# A minibinder for a ribonuclease P protein

Our target is the protein component of ribonuclease P, the enzyme that trims precursor tRNAs, from an unclassified member of the Armatimonadota.

Here is the target sequence: MKGPSKRRFDEIYNQGRRFRGDFLTLIVTPGQGLVGIATSKKLGAKPQRNRQKRRIRAMISTQMQPTTQDWVLVVGMKCLRTEYATLRIELTHLIGEANSWVGGSASS

Our 81-residue binder starts as: QSKAQRAKKLMFYLFLKVLKNKKIDEKDIEKILKKIKSLGLSDDLIKELREAIEKVKKGKDDEKAVDKFLKLIEKFRKENQ

Structure prediction before any mutation:
Amino acid sequence: MKGPSKRRFDEIYNQGRRFRGDFLTLIVTPGQGLVGIATSKKLGAKPQRNRQKRRIRAMISTQMQPTTQDWVLVVGMKCLRTEYATLRIELTHLIGEANSWVGGSASS
Amino acid sequence: QSKAQRAKKLMFYLFLKVLKNKKIDEKDIEKILKKIKSLGLSDDLIKELREAIEKVKKGKDDEKAVDKFLKLIEKFRKENQ
Repeated sequence: MKGPSKRRFDEIYNQGRRFRGDFLTLIVTPGQGLVGIATSKKLGAKPQRNRQKRRIRAMISTQMQPTTQDWVLVVGMKCLRTEYATLRIELTHLIGEANSWVGGSASS
Repeated sequence: QSKAQRAKKLMFYLFLKVLKNKKIDEKDIEKILKKIKSLGLSDDLIKELREAIEKVKKGKDDEKAVDKFLKLIEKFRKENQ
């Protein structure tokens, strides 16, 4: 899983289409498979935030990586107390919504 | 949104609701299932959805329940292509 540069991260974050869940927000643009993870300083100290990033990366790295999109995944405060299974379902739903959007937005 | 997209959203909504509250009232589950069925799920897919929900409520292996649910979503997607 390859992360965006700071410049690309900011571009995705500011300009991307948002798909909001209870625990996560997925921000999507057309792209090449880059995945960034954003955490708020409100989640805790840097080690705590890094722990949450690692948890989310593990979840994505198995079966969820984009190929024609770039993502920024924003980790919400509720994520700290949410089971892995619940996050996996929410993320799969958000990805499905994003894939439908990209497939429906093309003009030919 | 198409009926298929609305049904998919309700299926995810229901499954998440049960994951978050395994003590959820069966009447609440049945109300949402009836609406999902009205949006065009086959009887076979409704049965599979019920089985996935029961697996969550038993609490034995949430990850297996998620796997079963996601396979059902893929079957639904293929039926509506």

The site is a target helix running from Tyr84 to Ser100, together with the loop residues Asp22, Phe23 and Glu83. The binder meets it with helices 1 and 4. Every structure and outcome we discuss is computed, and none is measured. Each variant is compared with its parent, the best design so far.

## Helix 1 and the target helix

We begin with phenylalanine 12 to alanine and leucine 19 to isoleucine. In the binder, Phe12 lies across the target's Ile89, Thr92 and His93, while Leu19 touches Ala85 and Ile89. The predicted verdict on binding is much worse. No reliable pose emerges. Losing the broad ring is a plausible cause, but we cannot separate the two mutations.

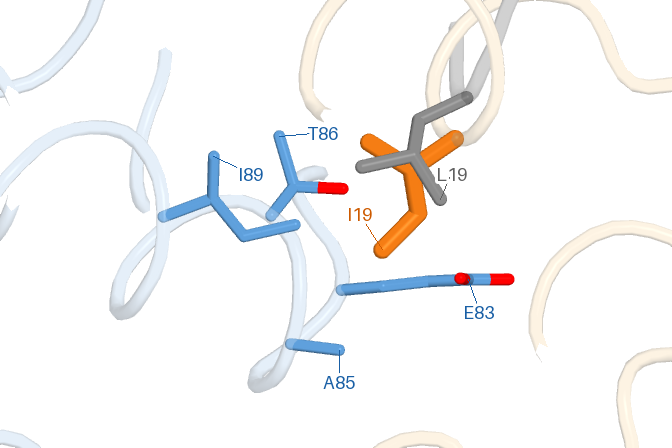
Leucine 19 to isoleucine near the target's Ala85, Thr86 and Ile89, with the old side chain gray, the new one orange and target residues blue. Throughout, dashed lines are the polar contacts of just the one model drawn; only those that persist from model to model count as bonds in the text.

Next come leucine 16 to valine and aspartate 62 to isoleucine. Leu16 rests on the target's Thr86 and Ile89, and Asp62 only grazes Ala85. The pair is likely a setback, and the binder's placement becomes uncertain. Valine is shorter and less comfortable in a helix, although either mutation could be responsible.

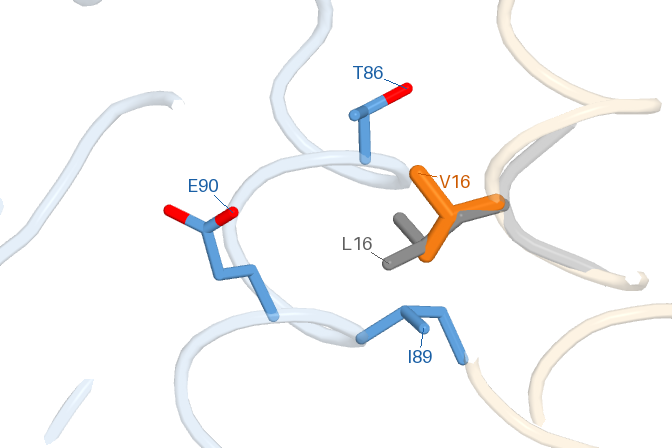
Leucine 16 to valine beside the target's Thr86, Ile89 and Glu90.

Now we take that same leucine 16 to phenylalanine, alone. With the ring installed, we expect an inferior binder. Phe16 keeps the leucine's partners and reaches the target's Phe23, and Leu19 picks up Thr86. But Leu19 and Leu70 leave Ile89, and Lys20 leaves Phe23. The extra bulk seems to displace its neighbors.

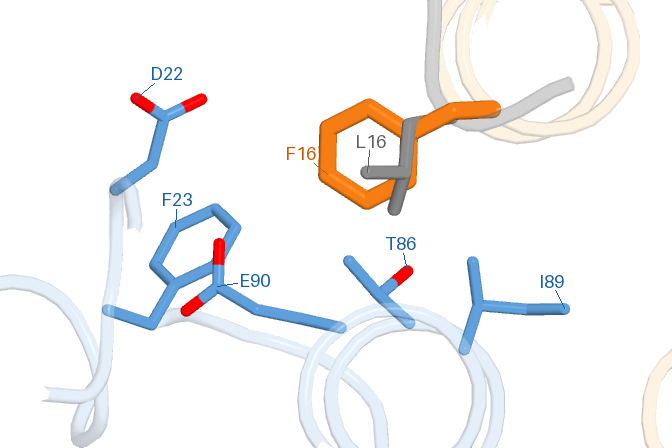
Leucine 16 to phenylalanine among the target's Phe23, Thr86 and Ile89.

Consider phenylalanine 12 to glutamine, replacing the ring over Ile89, Thr92 and His93. When this is modeled, the complex is strongly destabilized and has no dependable arrangement. A flexible amide presumably cannot supply the flat surface this patch favors.

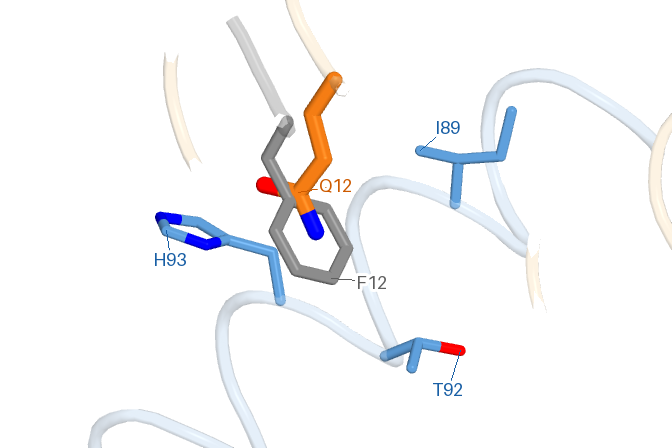
Phenylalanine 12 to glutamine facing the target's Ile89, Thr92 and His93.

## The edges and the middle of the site

Here we combine lysine 9 to tyrosine with lysine 20 to glutamate. Lys9 leans on the target's His93 and forms a salt bridge with Glu97; Lys20 pairs with Asp22 and lies against Phe23. If tested, this variant is predicted to fall behind the parent. Its docking is unresolved. Both bridges become impossible, and Glu20 could repel Asp22, so there is more than one suspect.

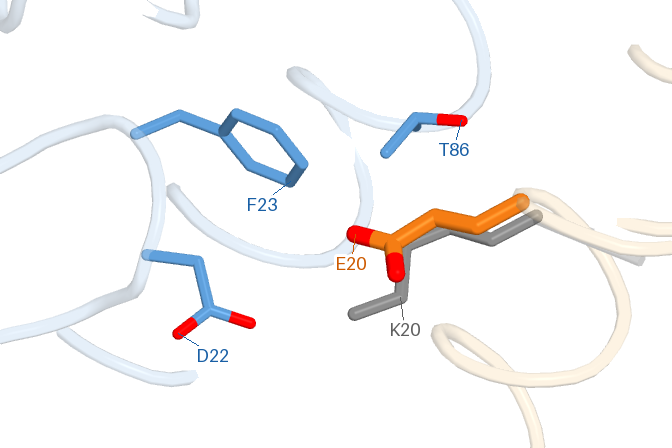
Lysine 20 to glutamate near the target's Asp22 and Phe23.

On helix 4, we change valine 66 to tyrosine. The valine nestles among the target's Ala85, Arg88 and Ile89. What this does, basically, is reduce predicted binding. We get no trustworthy pose, perhaps because a large ring cannot fit where the helices approach so closely.

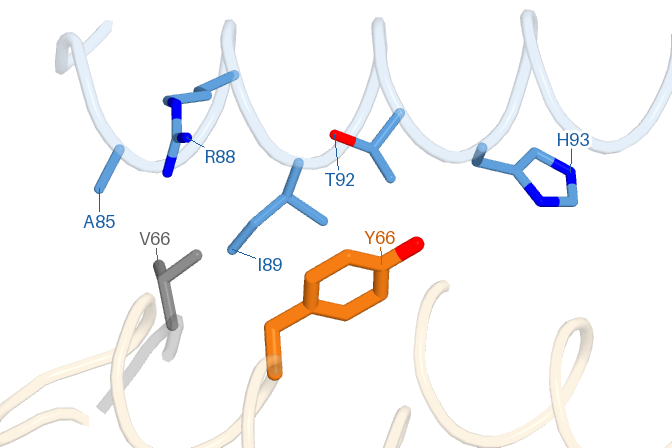
Valine 66 to tyrosine beside the target's Ala85, Arg88 and Ile89.

## Along helix 1

We return to the ring covering Ile89, Thr92 and His93, with phenylalanine 12 to methionine. The computed verdict is far poorer binding, again without a convincing pose. Methionine is hydrophobic and fairly large, so those properties alone appear insufficient here.

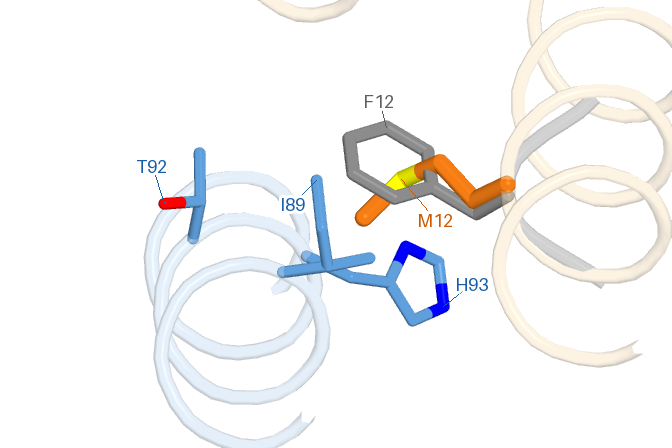
Phenylalanine 12 to methionine, overlaid on the earlier design's pose, by the target's Ile89, Thr92 and His93.

Next door is tyrosine 13 to leucine. The tyrosine makes no consistent contact with the target. This mutation is likely an improvement, and the variant becomes our parent. Leu13 makes no consistent contact either. Elsewhere, Leu16 trades Thr86 for Glu90, Leu19 leaves Ala85, and Lys9 loses its bridge to Glu97. These shifts do not explain the gain, though leucine's preference for helices may contribute.

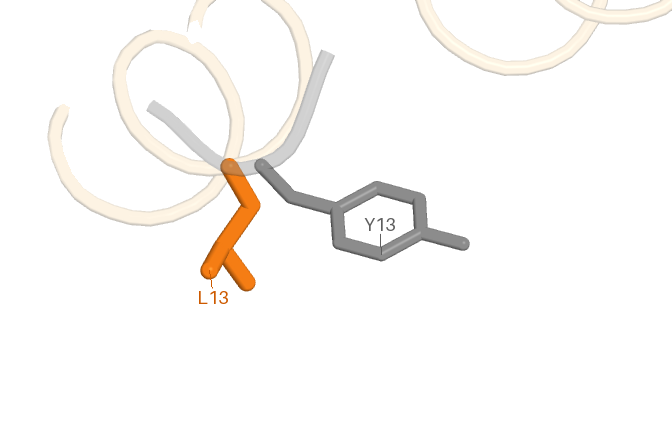
Tyrosine 13 to leucine, with no target residue near enough to draw.

Then we try phenylalanine 15 to methionine, at a position touching the target's Ile89. With methionine in place, we predict a superior binder, and we carry it forward alongside Leu13. Met15 still touches Ile89, while Phe12 slips off that residue. A flexible chain may fit this spot more easily than a rigid ring.

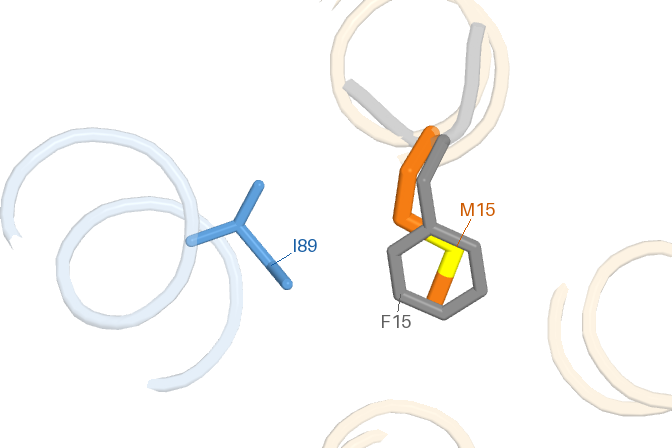
Phenylalanine 15 to methionine against the target's Ile89.

One turn along, we make leucine 19 to tyrosine. In this comparison, the leucine contacts Ala85 and Ile89. The modeled complex is greatly destabilized. Tyr19 keeps both partners and adds Thr86, but Met15 loses Ile89, and the binder's Glu63 loses its packing and hydrogen bond to Ala85, a bond made to the backbone. The ring probably wedges that end of the interface open.

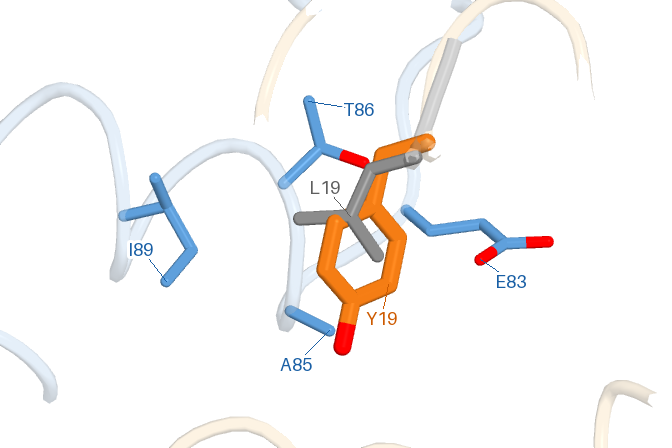
Leucine 19 to tyrosine near the target's Ala85, Thr86 and Ile89.

## Around the Asp22 loop

Now take lysine 20 to phenylalanine, changing the residue that meets the target's Asp22 and Phe23. In a test, we would expect it to trail the parent badly. Phe20 finds no lasting partner, and Lys9 comes away from His93. Lysine seems to suit this loop by offering both a positive charge and a hydrocarbon stem.

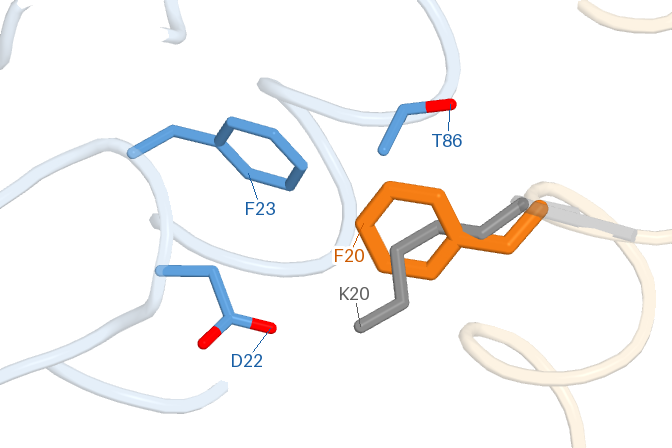
Lysine 20 to phenylalanine by the target's Asp22 and Phe23.

Nearby is leucine 16 to histidine. In the current parent, Leu16 sits on Ile89 and Glu90. Essentially, this cuts predicted binding sharply. His16 abandons both for the target's Phe23, and Lys9 again loses His93. As with phenylalanine here, a ring reaches toward the loop, apparently at the expense of packing on the helix.

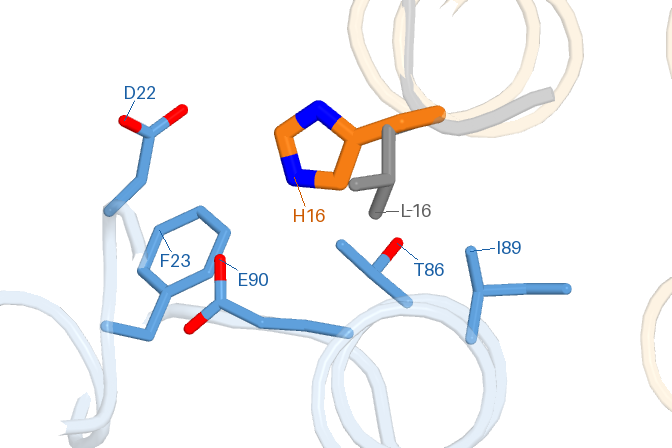
Leucine 16 to histidine among the target's Phe23, Ile89 and Glu90.

We then pair lysine 20 to arginine with aspartate 67 to threonine. Lys20 holds Asp22 and Phe23, and Asp67 forms a salt bridge with the target's Arg88. The predicted verdict is weaker binding. Arg20 preserves the loop contacts but approaches the target's positively charged Lys78, while Thr67 offers Arg88 only a hydrogen bond. Either the repulsion or the lost charge pair could account for it.

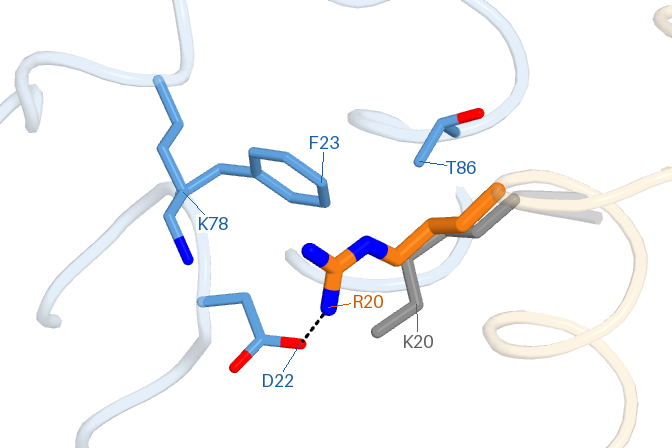
Lysine 20 to arginine near the target's Asp22, Phe23 and Lys78.

## Around Thr92 and His93

Here is phenylalanine 12 to histidine, where the parent's ring now covers Thr92 and His93. This is likely a wash, so we keep phenylalanine. His12 retains both contacts and adds a hydrogen bond to Thr92. Glutamine and methionine fared far worse, albeit in an earlier parent, which suggests that a flat ring is what matters.

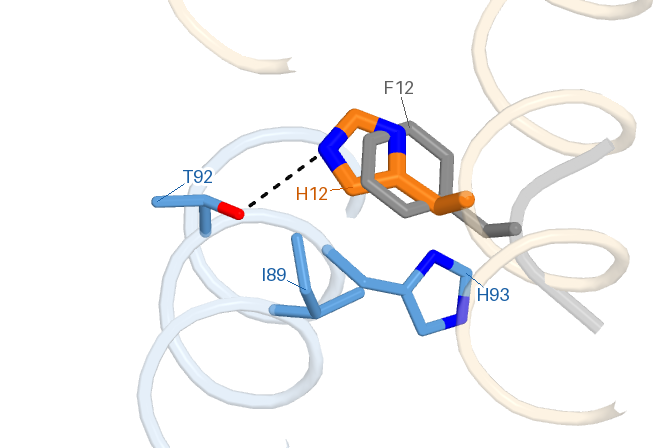
Phenylalanine 12 to histidine against the target's Thr92 and His93.

Now we combine lysine 9 to histidine with leucine 70 to proline. Lys9 touches His93 and, in this comparison, again bridges to Glu97; Leu70 rests on Thr92. With both installed, the binder is expected to be markedly inferior. No credible pose is found. Proline may well disrupt helix 4, but the lost lysine could also matter.

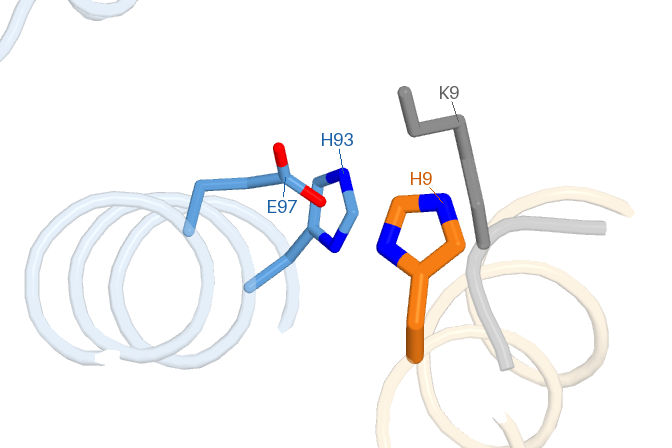
Lysine 9 to histidine near the target's His93 and Glu97.

We turn to lysine 8 to arginine with valine 66 to alanine. Lys8 just brushes the target's Ser100, while Val66 contacts Ala85, Arg88 and Ile89. When the pair is modeled, the complex is stabilized, and we keep both. Arg8 skims Thr92, His93 and Gly96, Ala66 touches only Ile89, and Phe12 regains Ile89. A smaller residue at 66 may let the helices settle together, consistent with the tyrosine result, but neither mutation can claim the credit alone.

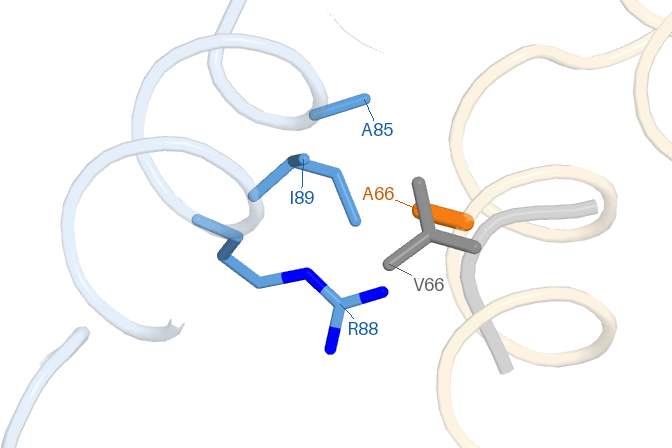
Valine 66 to alanine beside the target's Ala85, Arg88 and Ile89.

## What this target asks of a binder

The best design overall carries Arg8, Leu13, Met15 and Ala66. It is predicted to bind far better than the starting design, and its modeled interface is well defined.

Its sequence is: QSKAQRARKLMFLLMLKVLKNKKIDEKDIEKILKKIKSLGLSDDLIKELREAIEKVKKGKDDEKAADKFLKLIEKFRKENQ

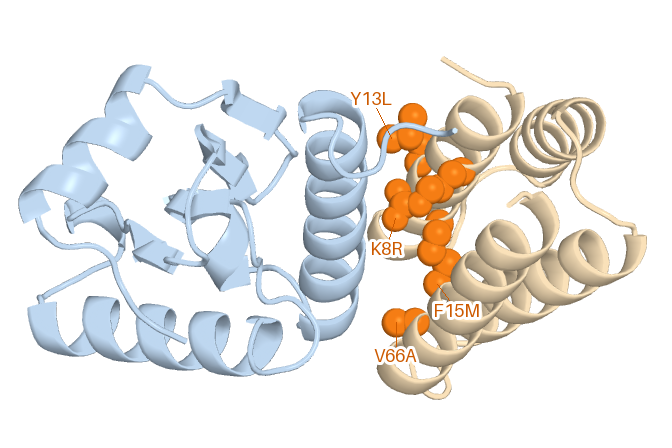
The final complex, with the target pale blue, the binder pale orange and side chains that differ from the start as orange spheres.

The predictions favor a close hydrophobic fit around the target's Ile89, supplied by the binder's Phe12, Met15, Leu16, Leu19, Ala66, Phe69 and Leu70. Position 12 wants a flat ring over Thr92 and His93, either phenylalanine or histidine. Methionine is preferred to phenylalanine at 15, leucine does best among the residues tried at 16 and 19, and 66 appears to need something small. Away from the contact surface, leucine is favored over tyrosine at 13.

Around that core, the favored design keeps Lys20 against the target's Asp22 and Phe23, and Lys9 on His93. Its Glu63 and Asp67 pair with the target's Arg88, and Glu63 also bonds to the backbone of Ala85, although neither acidic residue was changed alone.

The predictions argue against rings at 16, 19, 20 and 66, against giving up the ring at 12, and, more tentatively, against proline in helix 4. A new contact is worth little here if making it pulls the neighboring residues off the target.